Designing a nanobody against a cyanobacterial SH3 domain-containing protein

The target, an SH3 domain-containing protein from Cyanobacteriota: MAFLVPMPAAQAQTPVLDLCPQATWTRGFNIGEFIPINPSQYWQSEVMTATPLRRSYGYEGEVVSTLSAGARLTIRGEVWDAGCNQWMAVEINGSRQFVHGHALRKL

The starting nanobody: EVKLVESGGGLVQPGGSLRLSCAASGSSISTWRMGWYRQTPGKQRDLVADIRSDGRTRYGDSVKGRFTISRDNTKNTVYLQMNSLKPEDTAVYYCYGLDEDDDDYWGQGTQVTVSS

Co-folded model of the target and the binder:
């Protein structure tokens, strides 16, 4: 009757490109993995409509505040979830937090 | 303080070889995902290669078959062996690391110039 507690293996090993083939820059990275940006290549983005800022990537991530439209963010990396959503990583007061990429426009 | 320090860059003729090293201090990298990016002036960043803690590797299409990433956990160091170098490989090469919490660490970069 007993079965082993699932280890995060096969699902954590799913390539972003298998689910999100248009995200070609993610080659080599899996769903849920942090995809870093070299600090010399960080870019600025602007929040287009009020959107949650979250402690962890994904819609299940705890909302810690709401970003107002017009807020400017320095994008430092990204994570993709299994629904093929892009979550942009920012640093707020020394903490990495996440915002949905569709709420942003690159400046 | 964790530091990543690249070395081994330089000027080399087309068809030549170079070996880049990325020495880590301040933490063991044995459980980290380690990799190399390169930046060419006026172009977007280019993922060159990375290597997981279990030894699996990934290469960018333009370097596959010519470059080899490896790690030596006893020396806390990652290497990039670059063979059959072409002028388009000219770039600043950056070492990076991702720890188990996905905190990222970056080196200062080392210049590779492939020119006759």
């Amino acid at each position: 009757m007993a079965f082993l507690v699932p280890m995060p293996a096969a699902q954590a090993q799913t390539p972003v490109l298998d689910l999100c083939p248009q995200a070609t820059w993610t080659r080599g990275f899996n769903i849920g993995e942090f995809i870093p940006i070299n600090p010399s290549q960080y870019w600025q983005s602007e929040v287009m409509t009020a959107t949650p800022l979250r402690r962890s990537y994904g819609y299940e991530g705890e909302v810690v505040s709401t970003l107002s439209a017009g807020a400017r963010l320095t994008i430092r990396g990204e994570v993709w979830d299994a629904g093929c959503n892009q979550w942009m990583a920012v640093e707020i007061n020394g903490s990495r937090q996440f915002v949905h990429g569709h709420a942003l426009r690159k400046l | 303080e964790v530091k990543l320090v690249e070395s081994g860059g330089g000027l080399v003729q087309p068809g030549g070889s170079l070996r880049l090293s990325c020495a880590a201090s301040g933490s063991s990298i044995s459980t980290w995902r380690m990799g190399w990016y390169r930046q060419t002036p006026g172009k977007q960043r280019d993922l060159v290669a990375d290597i997981r803690s279990d030894g699996r590797t990934r290469y960018g299409d333009s370097v596959k078959g010519r470059f080899t990433i490896s790690r030596d956990n006893t020396k806390n160091t990652v290497y990039l062996q670059m063979n059959s170098l072409k002028p388009e490989d000219t770039a600043v090469y950056y070492c990076y690391g991702l720890d188990e919490d996905d905190d990222d660490y970056w080196g200062q970069g080392t210049q590779v110039t492939v020119s006759s």

The site consists mostly of loops, where the target presents hydrophobic F29, F34 and P36, acidic E33, and polar N38 and Q41. A target strand adds basic R96. Numbering is sequential along each chain.

Each step mutates the template, the best nanobody so far. All structures and outcomes reflect a prediction model's assessment, and none is a laboratory measurement.

1. Problem: What does D102->R do in CDR3?
Solution: It is predicted to impair binding. The backbone of D102 hydrogen-bonds to target R96, whereas the mutant cannot be placed reliably. Repulsion between the two arginines is a plausible cause.

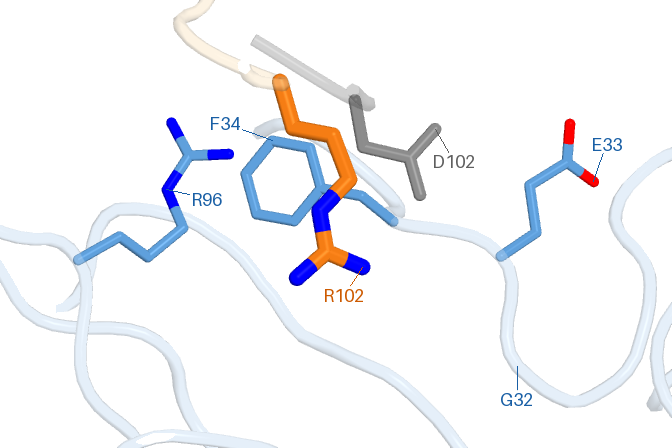
D102->R near target E33, F34 and R96, with the old side chain gray, the new one orange and target residues blue. In every panel, a dashed line is a polar contact in that particular model; a bond that most other predictions lack is treated as absent in the text.

2. Problem: How does R33->P + R52->L + R58->I, across CDR1 and CDR2, fare?
Solution: It scores below the template. R33 and R52 form salt bridges with target E33, while R58 grazes target G28. The nonpolar replacements cannot pair with an acid, which may explain why the model finds no convincing arrangement.

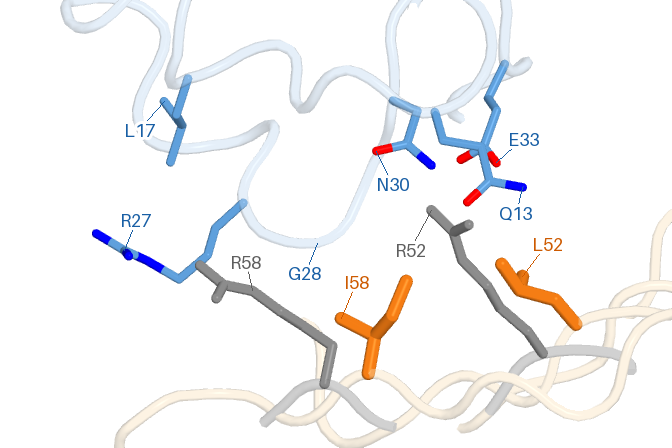
R52->L + R58->I near target R27, G28 and E33.

3. Problem: What about R52->Y alone, in CDR2?
Solution: It scores level with the template and is not adopted. Tyrosine gives up the charge that pairs with target E33, so this salt bridge seems dispensable, although the mutant's placement is uncertain.

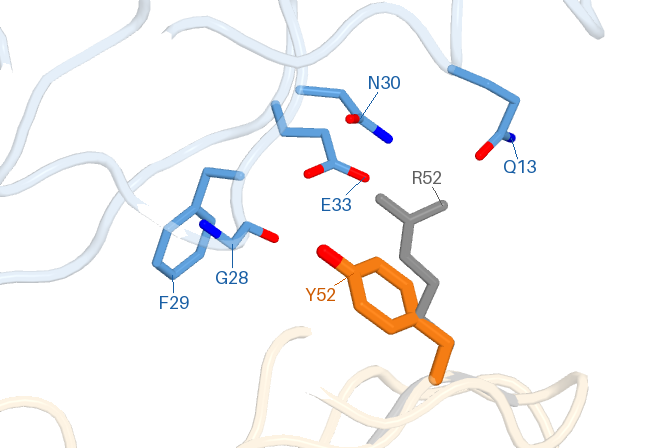
R52->Y, overlaid on the template's pose, near target F29, N30 and E33.

4. Problem: What follows from D104->V in CDR3?
Solution: The mutation is predicted to destabilize the complex. D104 forms a salt bridge with target R96, which valine cannot reproduce. No dependable pose emerges, suggesting that this charge pair helps position the loop.

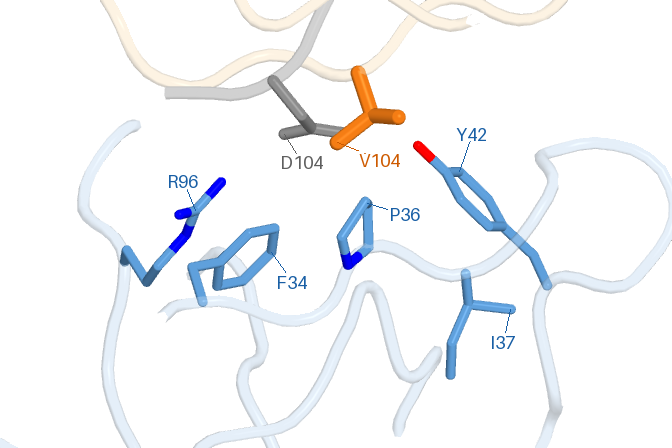
D104->V near target F34, P36 and R96.

5. Problem: How does R33->H + R52->L + L98->Y, spanning all three CDRs, compare?
Solution: The combination is predicted to diminish binding. It removes both arginines paired with target E33 and puts a larger ring where L98 rests against target F34 and P36. Lost charge or crowding could be responsible, but the mutant's contacts are unresolved.

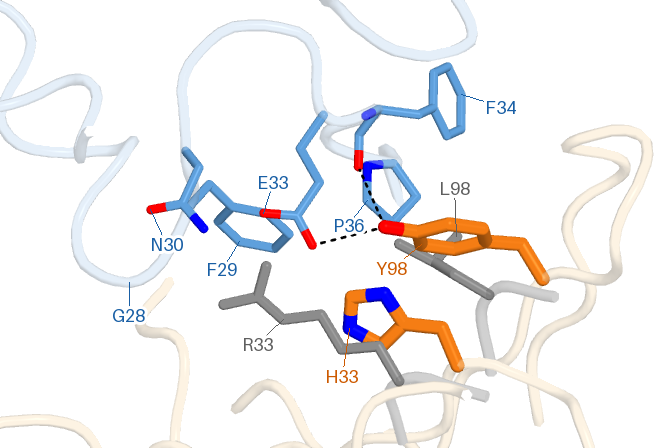
R33->H + L98->Y near target E33, F34 and P36.

6. Problem: What does R58->P do in CDR2?
Solution: It scores far above the template and replaces it. Proline, like arginine, only brushes target G28, so local contacts do not explain the gain. Elsewhere, binder D61 gains packing and a salt bridge with target R27. Proline may favor a backbone shape that brings this pair together.

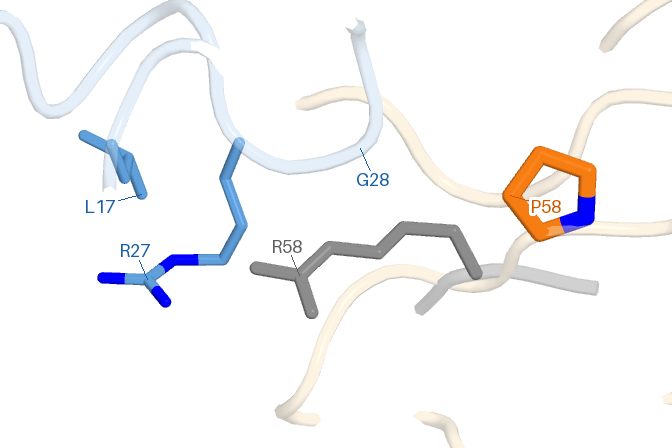
R58->P near target L17, R27 and G28.

7. Problem: What is the effect of L98->T in CDR3?
Solution: It is predicted to impair binding severely. Leucine lies against target F34 and P36, and with the smaller, more polar threonine the nanobody has no clear placement. This patch probably needs a well-fitted hydrophobic partner.

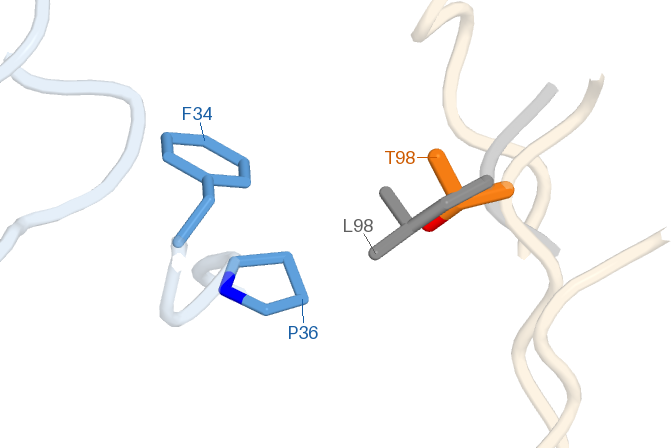
L98->T beside target F34 and P36.

8. Problem: How does R33->T in CDR1 fare?
Solution: It scores below the template. In this template, R33 lies against target F29 and hydrogen-bonds to the backbone of target F34. Threonine keeps no consistent contact, probably because it is too short. Binder L98 and D104 also lose their packing on target P36, although binder Y37 gains contacts there.

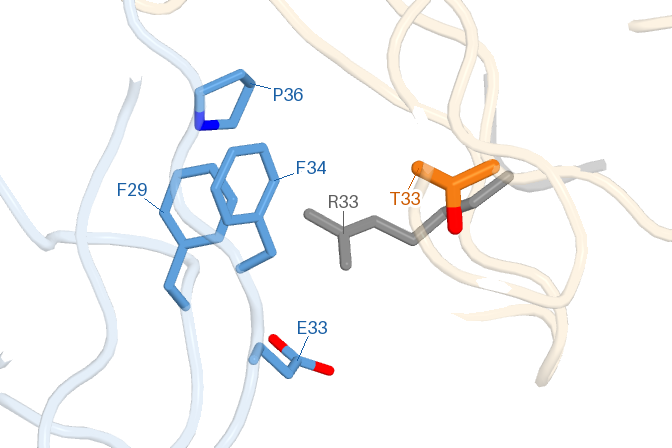
R33->T near target F29, E33 and F34.

9. Problem: What comes of P58->K + Y96->W + D102->W, in CDR2 and CDR3?
Solution: Together they are predicted to boost binding, and all three enter the template. Where proline skims target G28, K58 hydrogen-bonds to that residue's backbone and forms a salt bridge with target E33. Binder W96 packs against target F34 and P36, replacing tyrosine's glancing contacts. W102 keeps the contact with target F34 and the backbone hydrogen bond to target R96, while extending its packing to target Y57, V79, R96 and F98. The pose shifts, and framework Q39 trades target Q41 for N38. Broader aromatic packing and the new charge pair may both help, but no single mutation can be credited.

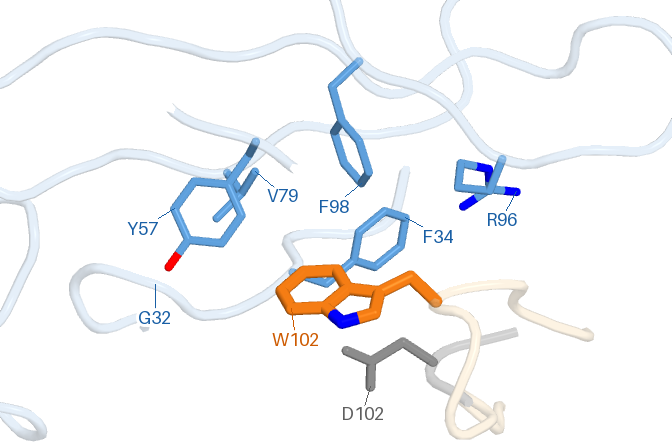
D102->W among target F34, Y57, V79, R96 and F98.

10. Problem: What about R33->F + W102->L + D103->P, in CDR1 and CDR3?
Solution: This set is predicted to destabilize the complex greatly. It removes the side chain bonded to the backbone of target F34, along with the broad ring at binder position 102, and leaves the pose undetermined. Proline removes an acid near target E91, but any relief seems outweighed, and it may also distort CDR3.

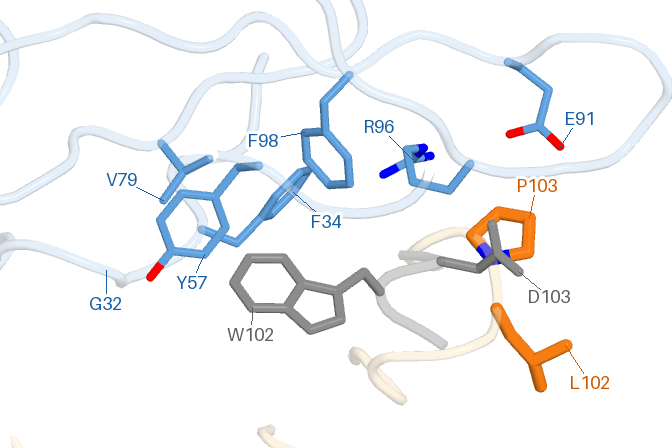
W102->L + D103->P, overlaid on the template's pose, near target F34, E91 and R96.

11. Problem: How does D101->N + W102->P + D104->S, all in CDR3, compare?
Solution: It scores far below the template. D101 hardly reaches target R96, so the likelier costs are losing the tryptophan's packing and the salt bridge from D104 to target R96. The mutant's structure is too uncertain to confirm this.

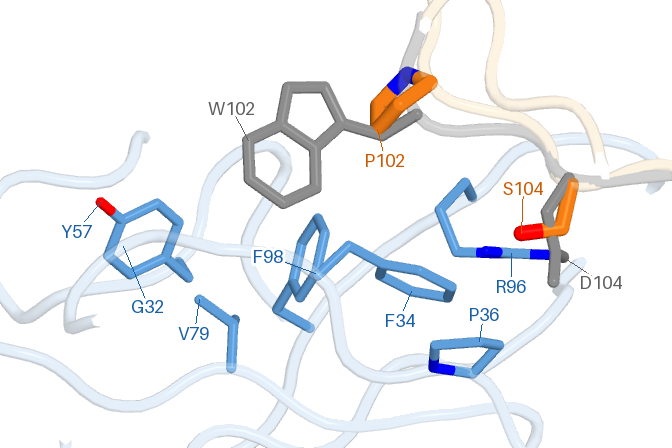
W102->P + D104->S, overlaid on the template's pose, near target F34, Y57 and R96.

12. Problem: What does R33->K do in CDR1?
Solution: It is predicted to improve binding and is carried forward. Arginine's hydrogen bond to the backbone of target F34 gives way to a lysine salt bridge with target E33. Both residues offer reach and charge that threonine lacks, but lysine apparently meets the acid more easily in this pose.

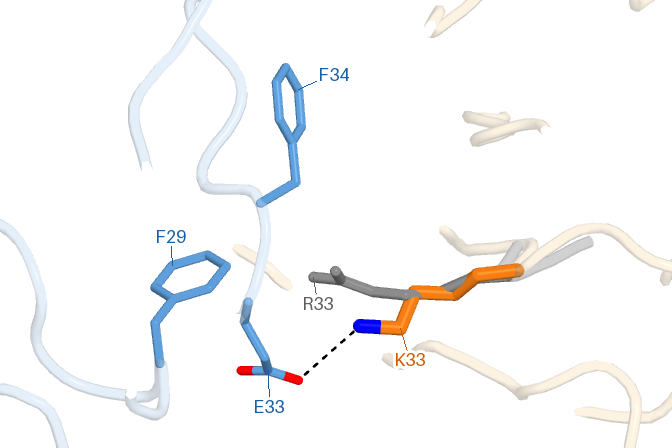
R33->K near target F29, E33 and F34.

13. Problem: What follows from R56->L + W102->G + D104->N, in CDR2 and CDR3?
Solution: The trio is predicted to diminish binding sharply. R56 makes only marginal contact with target Q13. More probably, the damage comes from glycine leaving target F34, Y57 and F98 without a packing partner and asparagine offering target R96 no countercharge. No reliable pose results.

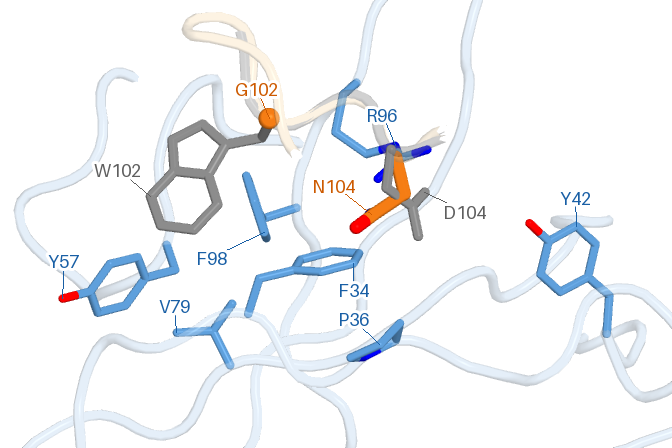
W102->G + D104->N, overlaid on the template's pose, near target Y57, R96 and F98.

14. Problem: How does D101->L + W102->G + D104->N, within CDR3, fare?
Solution: It scores far below the template, again without a trustworthy placement. D101 only grazes target R96. Since steps 13 and 14 both remove the tryptophan's packing and the D104 salt bridge, suspicion falls on that shared pair of mutations.

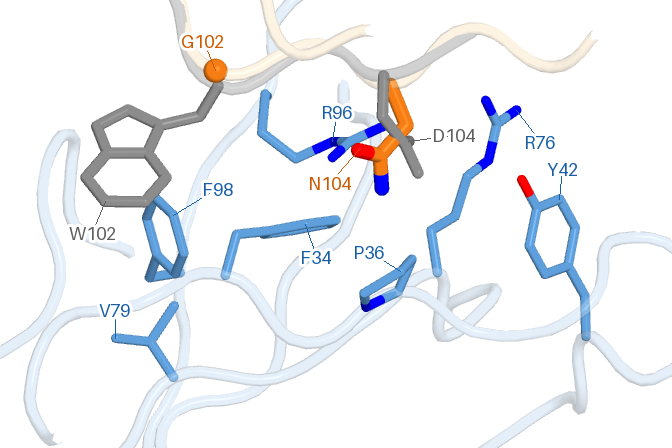
W102->G + D104->N, overlaid on the template's pose, near target F34, V79 and R96.

15. Problem: What comes of K58->Y + D103->Q + D104->A, in CDR2 and CDR3?
Solution: These mutations are predicted to impair binding greatly. In the template, K58 pairs with target E33, and both aspartates pair with target R96. Without those charges the model cannot settle on a pose, suggesting that binder W102 is not sufficient by itself.

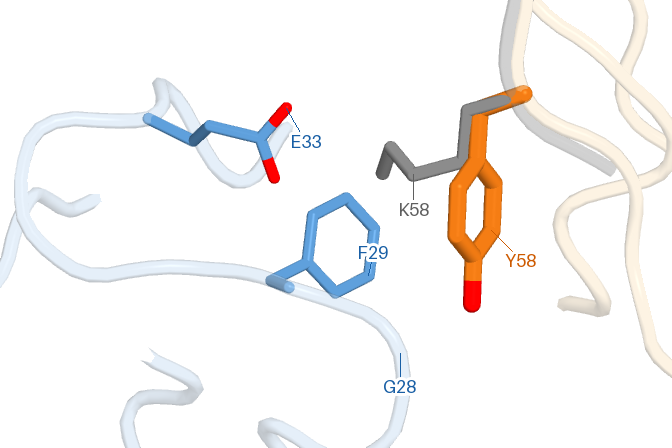
K58->Y, overlaid on the template's pose, near target G28, F29 and E33.

16. Problem: What is the effect of D50->L + K58->Y + D101->Q, in CDR2 and CDR3?
Solution: The variant scores below the template. L50 removes an acid near target E33 and packs against target F29, while Q101 loses a faint contact with target R96. Y58 leans on target R27 and G28 but forfeits lysine's hydrogen bond and salt bridge. Binder R52 gains a hydrogen bond to the backbone of target G28, while binder Q39 loses one to target N38 and binder W102 stops packing on target R96. The losses seem to outweigh the gains.

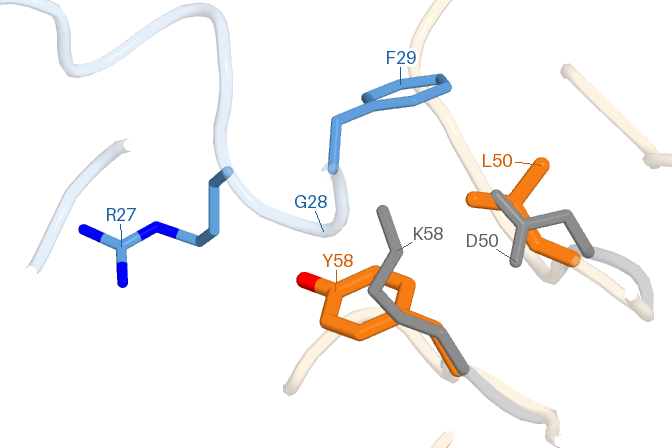
D50->L + K58->Y near target R27, G28 and F29, with the template overlaid on the new pose.

The best design comes from step 12. It carries R33->K + R58->K + Y96->W + D102->W, scores far above the start and has a confidently predicted interface.

Its sequence: EVKLVESGGGLVQPGGSLRLSCAASGSSISTWKMGWYRQTPGKQRDLVADIRSDGRTKYGDSVKGRFTISRDNTKNTVYLQMNSLKPEDTAVYYCWGLDEDWDDYWGQGTQVTVSS

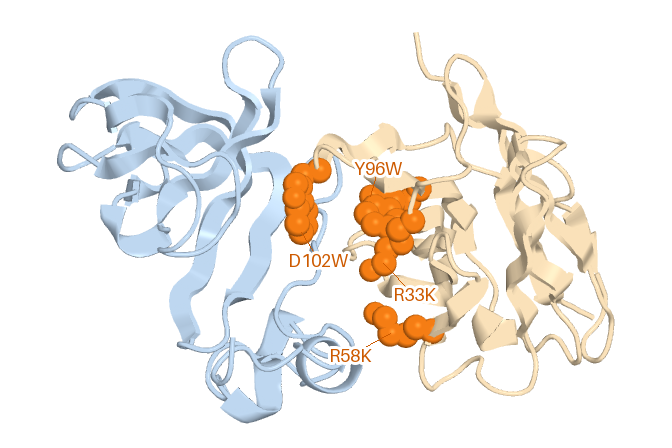
The final complex, with the target pale blue, the binder pale orange and side chains that differ from the start as orange spheres.

What does this target want from a binder? The predictions favor hydrophobic cover for target F34 and P36, shared among binder W96, L98, Y37 and W106. They also favor a large aromatic at binder position 102 that reaches target Y57 and F98, although the tryptophans at 96 and 102 are only tested alongside other mutations.

Around this core, the predictions favor complementary charges: lysines at binder positions 33 and 58 for target E33, and aspartate at 104, supported by D103, for target R96. Single mutations argue against a short side chain at 33, a small polar one at 98, a positive charge at 102 and a nonpolar one at 104. Combinations that shrink W102 or strip several salt bridges at once are also best avoided.